The starting design is an antibody Fv set against a bacterial biphenyl 2,3-dioxygenase sequence, which may represent only one part of the enzyme.

Target: MQITIAKKDEILEGGRKMFAVGEKRLALFNVGGEYYCIGDICSHDDGPVAEGECDGYSIECPRHGAKFDLRDGSVLSFPAIRGIPSYPVEIVGDELTIDIDELLDTLSS

Starting design: VH: EVQLQQSGAELVKPGASVKLSCTSSGFKYNIGFMQWVKQRPEEGLEWIGRIDIRNGDTKYDPKFQGKATITVDTSSNTAYLQLNSLTSEDTALYYCTRGDVIQGPGMDYWGQGTLVTVSA VL: DIQMTQSPASLSASVGETVTITCRASGNIKYRVSWFQQKQGKSPQLLVYSANFLADGVPSRFSGSGSGTQYSLKINSLQPEDFGTYYCQHIGFGPSTFGGGTKLEIK

In silico complex, binder last:
């Protein structure tokens, strides 16, 4: 199931939006007019990551400096050893959407 | 405009049952949880339980297990709270609450509350 | 099941002051906490969710913080409309739990 998480003009270039689907923290980034959505969770310490420094496609956890790729959630540096969730963003008109089927399964459990 | 409209006040005798309703309108997505909260006069909030609007799965606080039954009718966008074997401890204001799936815990919107008075 | 201990139970403060209300969980709740305001005779209103996300339409003088077992709601520059009762709530995969409430009185 696709849901709208933002409008395109809501997120300026280099901007971000933190939000939740159920109890899951997520973050949406605008990088060069492309939109990426990740879980706002550092796989190293389970704390928020999206308030950290963003450089290109890299987001750096503010507590221990672990870096993740915004495009797919993959690990870019220690101390993280596992990726973080990634939610491909679709553009439908002026709306940004993601598929929440996995998130809905988590809400039920 | 998003709204949760609850049924009217109930005056009931001890030992009876009551069924409260909560009708939702204006939600963009028909997913998430409808939740019920109890508030006794001049007291705090107590979570009763929730129902998954999509599949009907329920979760209850242990102290309401057997006391409360939550159901949903998706064709009318109406959730129900049934309270059994009423006592004076069940005299309270009962809220339904639901959220837009985007905004966290699913308690963005609250009904006006339904007062249940259990009186001999 | 998680227990939520909210403190203080009551609080008096003057307009323009900054106040902080705290909730302590019996175990790590990993940012799964919300804060509500309830004015006398009204339904609760969501202020903060996921520990530090501000709900739509809530003034920026409200903020949430915390991690692990301890979470706080801060109100900067208190306004007359801010008095009422505040509740924290743990949202988990099991039963959800409210804190006992904090009655905020002006003066």
């Amino acid at each position: 199931m696709q849901i709208t998480i933002a409008k395109k003009d809501e997120i300026l270039e280099g901007g971000r939006k933190m939000f939740a689907v159920g109890e899951k923290r997520l973050a949406l980034f605008n990088v060069g007019g492309e939109y990426y959505c990740i879980g706002d969770i550092c796989s190293h310490d389970d704390g928020p990551v999206a308030e950290g420094e963003c450089d290109g496609y890299s987001i750096e956890c503010p507590r221990h400096g672990a870096k993740f790729d915004l495009r797919d959630g993959s690990v870019l540096s220690f101390p993280a050893i596992r990726g973080i969730p990634s939610y491909p963003v679709e553009i439908v008109g002026d709306e940004l959407t993601i598929d929440i089927d996995e998130l809905l399964d988590t809400l039920s459990s | 405009e998003v709204q949760l409209q609850q049924s009217g006040a109930e005056l009931v005798k001890p030992g009876a049952s009551v069924k409260l309703s909560c009708t939702s309108s204006g939600f963009k997505y028909n997913i998430g949880f409808m939740q019920w909260v109890k508030q006794r006069p001049e007291e705090g909030l107590e979570w009763i339980g929730r129902i998954d609007i999509r599949n009907g799965d329920t979760k209850y606080d242990p102290k309401f297990q057997g006391k409360a039954t939550i159901t949903v009718d998706t064709s009318s966008n109406t959730a129900y709270l049934q309270l059994n074997s009423l006592t004076s401890e069940d005299t309270a204001l009962y809220y339904c609450t639901r959220g837009d799936v985007i905004q966290g815990p699913g308690m963005d919107y609250w009904g006006q509350g339904t007062l249940v008075t259990v009186s001999a | 099941d998680i227990q939520m201990t909210q403190s203080p139970a009551s609080l008096s403060a003057s307009v323009g002051e900054t106040v902080t209300i705290t909730c302590r969980a019996s175990g790590n709740i990993k940012y799964r906490v919300s804060w509500f305001q309830q004015k006398q005779g009204k339904s609760p209103q969501l202020l903060v969710y996921s520990a530090n996300f501000l709900a739509d339409g809530v003034p920026s003088r409200f903020s949430g913080s915390g991690s692990g077992t301890q979470y706080s709601l801060k109100i900067n520059s208190l306004q007359p409309e801010d008095f009422g009762t505040y509740y924290c709530q743990h949202i988990g995969f099991g039963p959800s739990t409210f804190g006992g409430g904090t009655k905020l009185e002006i003066k």

Every structure and outcome here is computed rather than measured, with the effect of each edit inferred from a prediction of the complex. Binder residues carry H: or L: for the heavy or light chain, and target residues have no prefix. Numbering runs sequentially along each chain and follows no antibody scheme.

The heavy chain covers the target's N-terminal segment, Met1 to Ile5, and reaches the helical residues Leu104 and Leu107, while its third loop, CDR-H3, meets the backbone at Gly22. The light chain lies across the strand residues Met18, Phe19, Ala20 and Arg25, and touches the loops at Glu23 and Asp46 to Pro48. This design serves as the current lead until a mutant outranks it.

The first mutant changes H:Tyr29 to Phe in CDR-H1. The tyrosine rests on Met1 and Ile3 and hydrogen-bonds to the backbone of Thr4. Should this edit be adopted, the target is predicted to be held more weakly. Phenylalanine keeps both nonpolar contacts but loses the hydrogen bond, and other binder residues slip from Met1, Ile5 and Glu23. The hydroxyl probably helps fix the loop against the strand, and tyrosine stays.

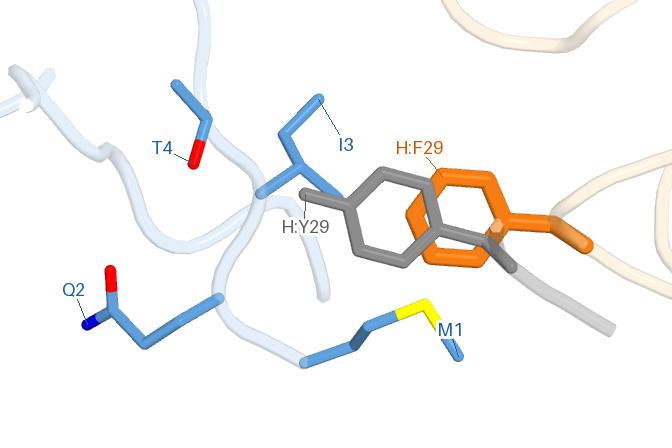
H:Tyr29 to Phe beside Met1, Ile3 and Thr4, with the old side chain gray, the new one orange and target residues blue. The close-ups each come from a single predicted structure, whose polar contacts are dashed; some don't hold up in repeat predictions, and the text doesn't count them.

The next mutant pairs L:Asn52 to Ile in CDR-L2 with L:Phe93 to Trp in CDR-L3. The asparagine hydrogen-bonds to Arg25, and the phenylalanine lies against Glu23, Thr106 and Ser109. If these edits are made, the binder is expected to bind far worse. No reliable pose emerges. Either the loss of a polar partner for Arg25 or the larger ring could be responsible, and both edits are dropped.

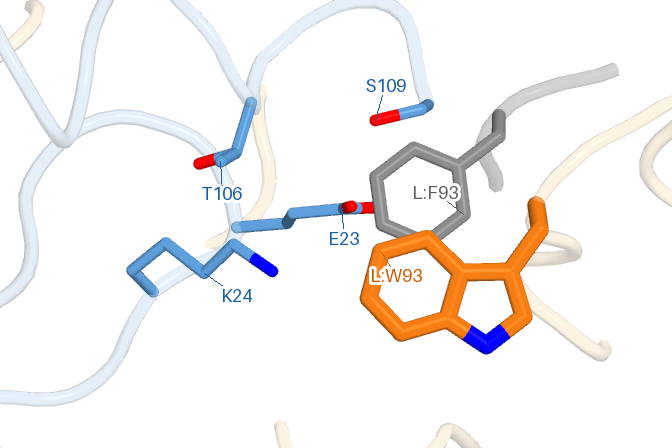
L:Phe93 to Trp, with target residues Glu23, Lys24, Thr106 and Ser109.

L:Phe53 to Glu comes together with L:Gly92 to Thr. The phenylalanine, in CDR-L2, covers Met18, Phe19, Ala20 and Arg25, whereas the glycine, in CDR-L3, has no consistent target contact. The predicted call is binding greatly weakened relative to the current lead. The binder cannot be placed with confidence. A carboxylate would plausibly be costly on this largely nonpolar patch, although threonine might also distort a loop that relies on glycine's flexibility.

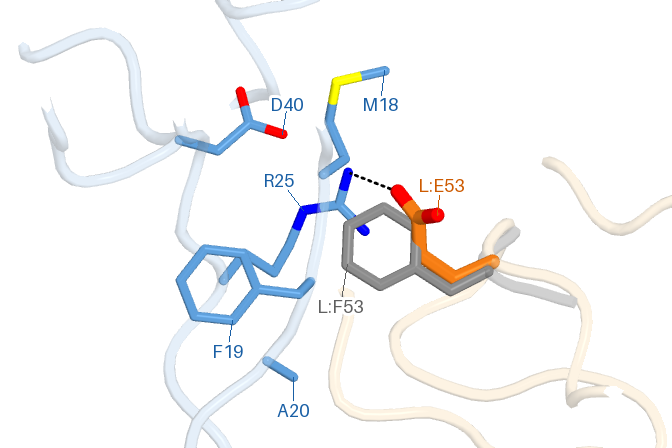
L:Phe53 to Glu, with target residues Met18, Phe19, Ala20 and Arg25.

Two edits fall within CDR-L2, L:Ser50 to Arg and L:Asn52 to Gly. Both original residues hydrogen-bond to Arg25, the serine through its backbone. In the prediction, the pair appears to compromise binding severely, and the pose is left uncertain. Bringing a positive charge near Arg25 while removing one of its partners is a likely cause, but the two effects cannot be separated.

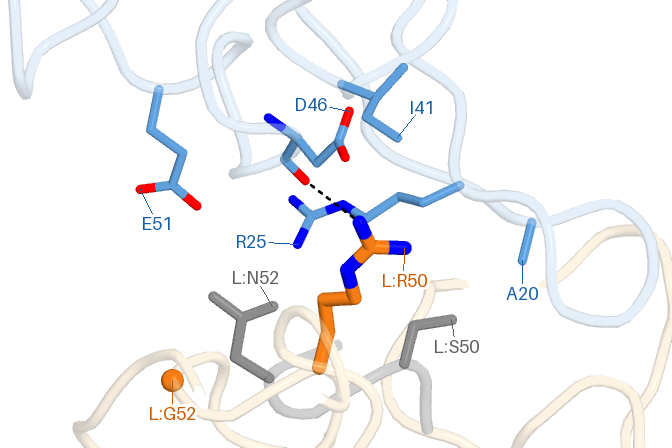
L:Ser50 to Arg and L:Asn52 to Gly, with target residues Arg25, Asp46 and Glu51.

In CDR-L1, L:Arg32 to Tyr replaces a side chain that leans on Glu23. After this edit, the binder is predicted to show rough parity in affinity with the current lead. Tyrosine finds no steady partner. Elsewhere L:Phe93 gains Lys24, while H:Ile102 loses Ile5 and L:Phe53 loses Ala20. The arginine's contact seems to contribute little, but the edit offers no clear advantage and is not kept.

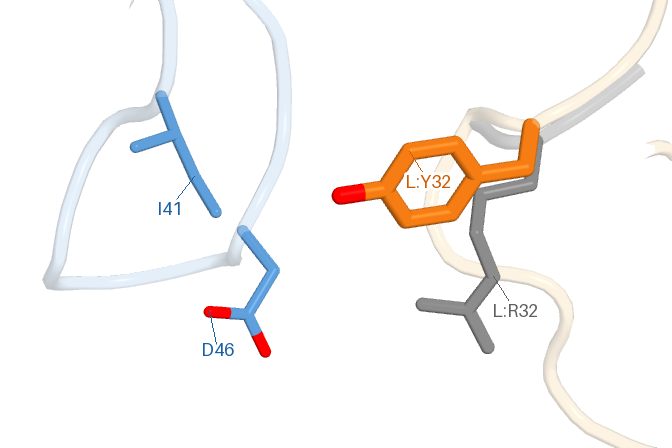
L:Arg32 to Tyr, with the old binder laid onto the new pose and target residues Ile41 and Asp46 drawn.

Another change combines L:Ser50 to Asp with L:Phe93 to Trp. The serine's backbone bonds to Arg25, and the phenylalanine meets Glu23, Thr106 and Ser109. The computed outcome for binding is a decline. Aspartate might seem a natural partner for Arg25, but there is no dependable pose in which to look for that pairing. Both mutants carrying L:Trp93 fare poorly, which casts suspicion on the larger ring without isolating it.

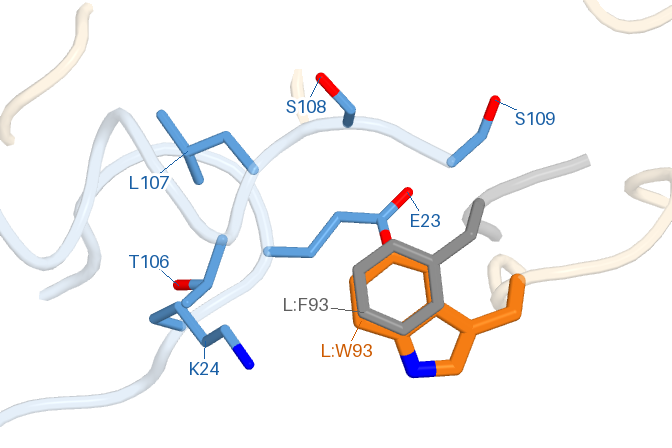
L:Phe93 to Trp, with target residues Glu23, Lys24 and Thr106 to Ser109.

L:Phe53 to Met puts a flexible nonpolar chain in place of the ring over Met18, Phe19, Ala20 and Arg25. Should it be adopted, the target is expected to be held about equally tightly. Methionine keeps all of these contacts except Ala20. H:Phe33 and H:Lys59 now reach Ser108 and L:Ile91 meets Glu23, while L:Phe93 leaves Thr106. The patch apparently does not require an aromatic ring, though the current lead stands.

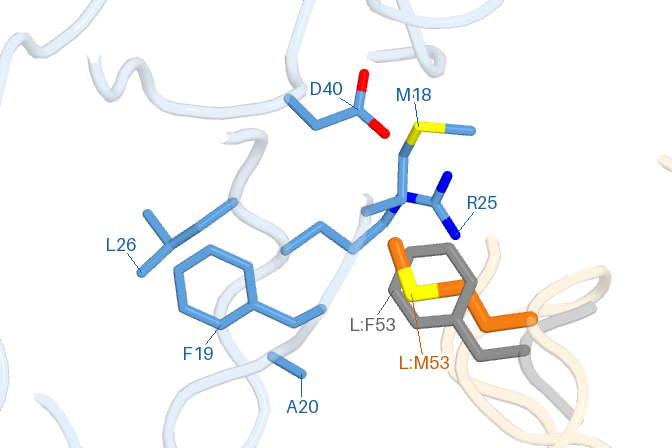
L:Phe53 to Met, with target residues Met18 to Ala20, Arg25 and Leu26.

H:Tyr29 to Trp enlarges the residue that sits on Met1 and Ile3 and bonds to the Thr4 backbone. If this edit is made, the binder is predicted to bind worse. The new contacts cannot be assigned reliably. Tryptophan, like phenylalanine, lacks the hydroxyl, so the two results together suggest that this site favors tyrosine's particular combination of ring size and hydrogen bonding.

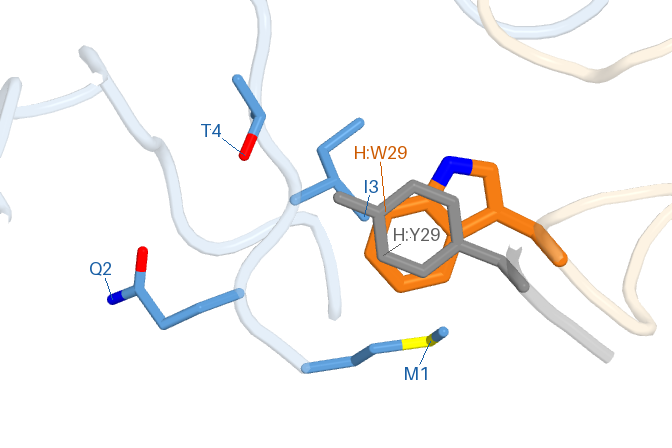
H:Tyr29 to Trp, with target residues Met1 to Thr4.

H:Arg54 to Met alters the CDR-H2 residue that lies against Leu104 in the target's helix. The computed call is binding weakened relative to the current lead, with no well-defined pose. Methionine could in principle imitate arginine's hydrocarbon stem, so the charged tip may matter, perhaps through attraction to the acidic residues around Leu104. The original contact alone does not explain the loss.

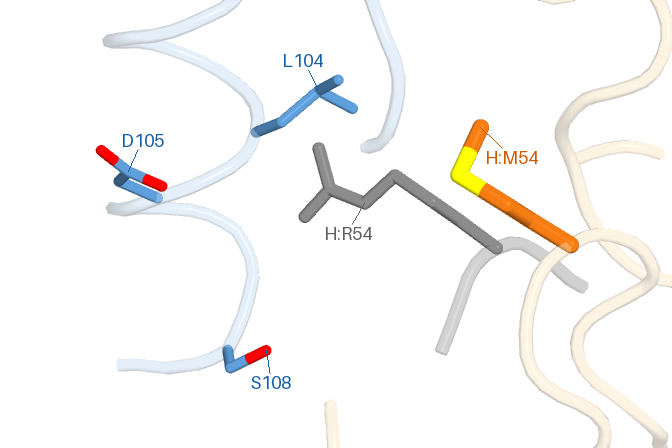
H:Arg54 to Met, with target residues Leu104, Asp105 and Ser108.

L:Tyr31 to Trp changes a CDR-L1 ring that touches Arg25, Gly47 and Pro48. As modelled, the edit appears to be about neutral for binding. Tryptophan stays on Gly47 and Pro48 but leaves Arg25, and other light-chain contacts with Ala20, Glu23 and Thr106 lapse. Either flat ring seems able to cover this glycine and proline surface, and tyrosine is retained.

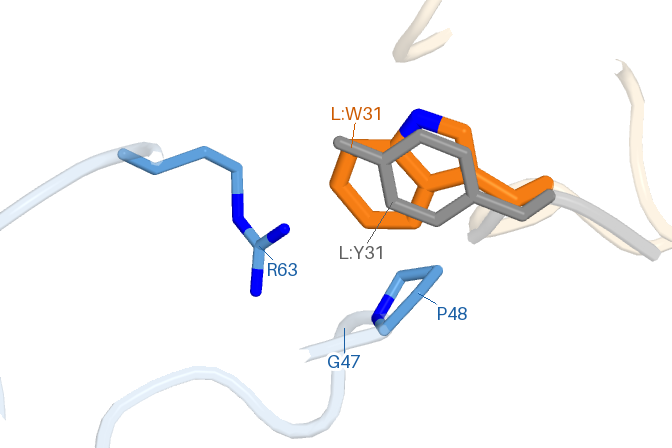
L:Tyr31 to Trp, with the old binder laid onto the new pose and target residues Gly47, Pro48 and Arg63 drawn.

H:Val101 to Asn, in CDR-H3, is joined by L:Phe93 to Ser. The valine shares a main-chain hydrogen bond with Gly22, and the phenylalanine spans Glu23, Thr106 and Ser109. After these edits, the binder is expected to show a loss in affinity. Asparagine preserves the main-chain bond, but serine only grazes Glu23 and Ser109, and the contacts of H:Ile102 with Ile5 and L:Phe53 with Ala20 disappear. Reduced nonpolar packing is a reasonable explanation, to which either edit could contribute.

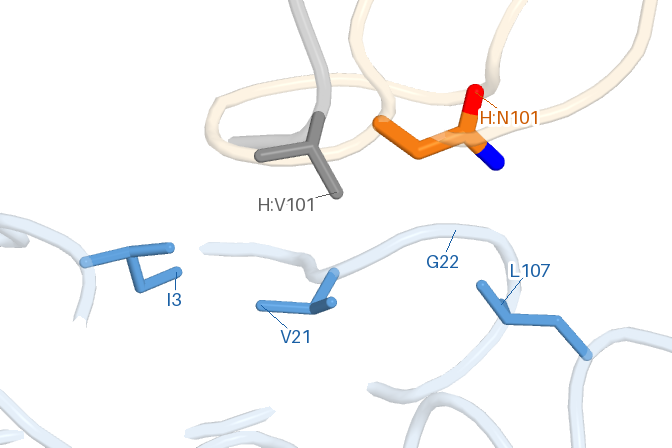
H:Val101 to Asn, with target residues Ile3, Val21, Gly22 and Leu107.

A single change is made next, L:Phe53 to Leu, again replacing the ring on Met18, Phe19, Ala20 and Arg25. The predicted outcome for binding is an improvement, and this mutant becomes the current lead. Leucine holds Met18, Phe19 and Arg25 but gives up Ala20, and L:Phe93 loses Thr106. Methionine touches the same three residues without a gain, so the contacts do not explain the difference. Leucine's compact, branched shape may fit the strands with less cost in flexibility.

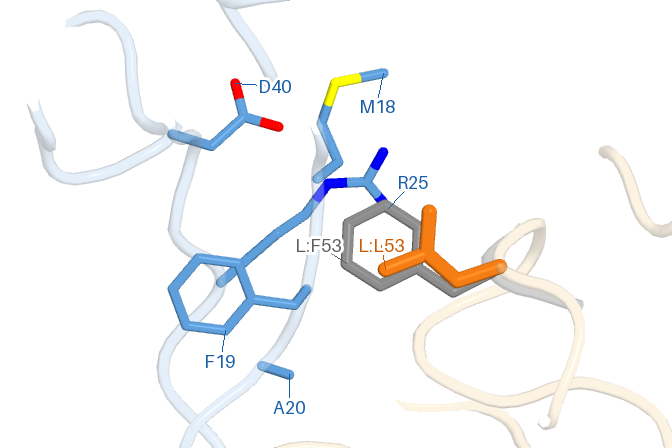
L:Phe53 to Leu, with target residues Met18, Phe19, Ala20 and Arg25.

On that background, H:Pro105 to Thr in CDR-H3 accompanies L:Arg32 to Leu. In the current lead the proline only brushes Gly22, and the arginine sits near the like charge of Lys24. Should both edits be adopted, the target is predicted to be held more tightly, and both pass into the current lead. Threonine settles against Gly22 and Glu23, and leucine also meets Glu23. Closer packing on this loop and relief of charge repulsion may both help. Neither edit is tested alone, and the earlier neutral result with L:Tyr32 suggests that removing the charge is not sufficient.

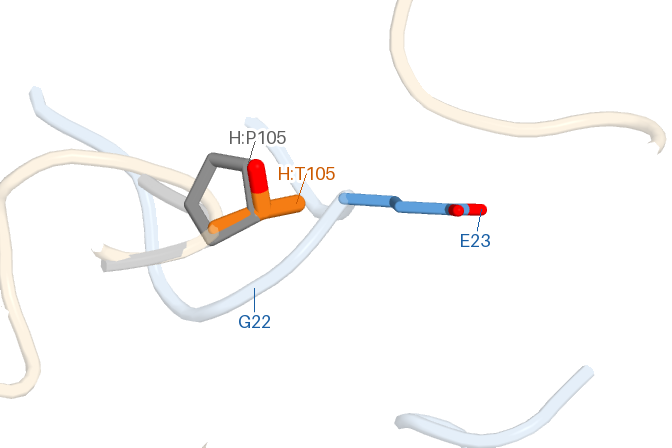
H:Pro105 to Thr, with target residues Gly22 and Glu23.

H:Lys28 to Arg in CDR-H1 is paired with L:Asn52 to Asp. The lysine, salt-bridged to Glu95 in the starting design, now makes only glancing contact with it and with Thr4. The asparagine hydrogen-bonds to Arg25 and Glu51. If these edits are made, the binder is expected to bind about equally well, so they are not carried forward. Arginine bonds to Thr4 and forms a salt bridge with Glu95, and aspartate forms another with Arg25. However, the bond to Glu51 goes, H:Gly104 loses its main-chain bond to Gly22, and H:Thr105 leaves Glu23. These losses, and the cost of stripping water from charges, may cancel the new pairings.

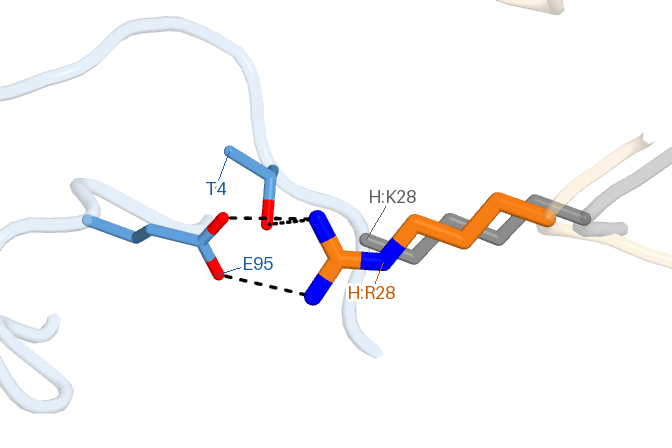
H:Lys28 to Arg, with target residues Thr4 and Glu95.

H:Arg54 to Phe is combined with H:Gly104 to Lys. The arginine rests on Leu104, and the glycine, in CDR-H3, makes main-chain hydrogen bonds with Ala20 and Gly22. The predicted call is binding greatly weakened relative to the current lead. No trustworthy pose results. A lysine side chain may not fit where the two backbones approach so closely, but replacing H:Arg54 with methionine is already unfavorable, so both edits are suspect.

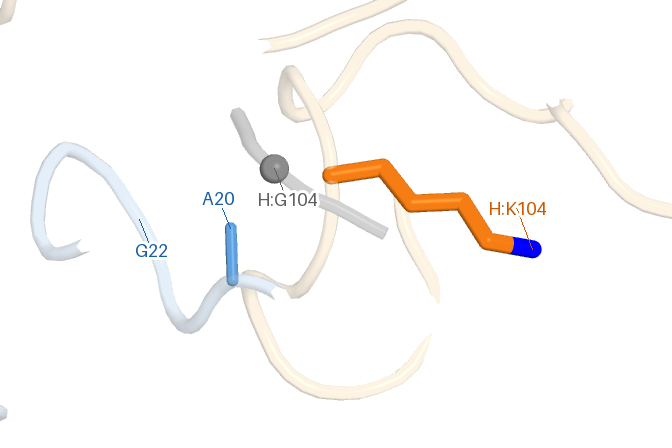
H:Gly104 to Lys, with target residues Ala20 and Gly22.

The best design overall carries L:Phe53 to Leu, H:Pro105 to Thr and L:Arg32 to Leu. Its predicted binding is far better than that of the starting design, and its interface is modelled with moderate confidence.

Final design: VH: EVQLQQSGAELVKPGASVKLSCTSSGFKYNIGFMQWVKQRPEEGLEWIGRIDIRNGDTKYDPKFQGKATITVDTSSNTAYLQLNSLTSEDTALYYCTRGDVIQGTGMDYWGQGTLVTVSA VL: DIQMTQSPASLSASVGETVTITCRASGNIKYLVSWFQQKQGKSPQLLVYSANLLADGVPSRFSGSGSGTQYSLKINSLQPEDFGTYYCQHIGFGPSTFGGGTKLEIK

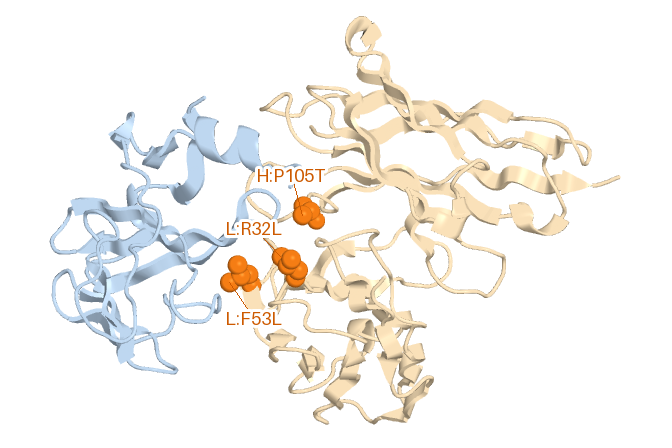
The whole final complex, with the target pale blue, the binder pale orange and the side chains that differ from the start shown as orange spheres.

The predictions favor a binder that pairs backbone with backbone along Ala20 to Gly22, through H:Gln103 and H:Gly104, and surrounds those bonds with nonpolar packing. H:Val101 and H:Ile102 cover Ile3, Ile5, Phe19 and Val21, while L:Tyr49 lies on Phe19 and Ala20. Leucine is the preferred residue tried at L:53 for the patch of Met18, Phe19 and Arg25, and H:Thr105 and L:Leu32 are favored as a pair around Glu23. At the edges, the predictions favor tyrosine at H:29 and arginine at H:54, and accept either tyrosine or tryptophan at L:31. The favored design also keeps L:Lys30 paired with Asp46 and gives Arg25 polar partners at L:50 and L:52.

They disfavor phenylalanine or tryptophan at H:29 and a nonpolar replacement at H:54. On the weaker evidence of paired edits, they also argue against a charge at L:50 or L:53, a residue without a polar side chain at L:52, a much larger or smaller one at L:93, and a long side chain at H:104. Added salt bridges bring no predicted gain in the one mutant that forms them, where contacts with Gly22 and Glu23 loosen at the same time.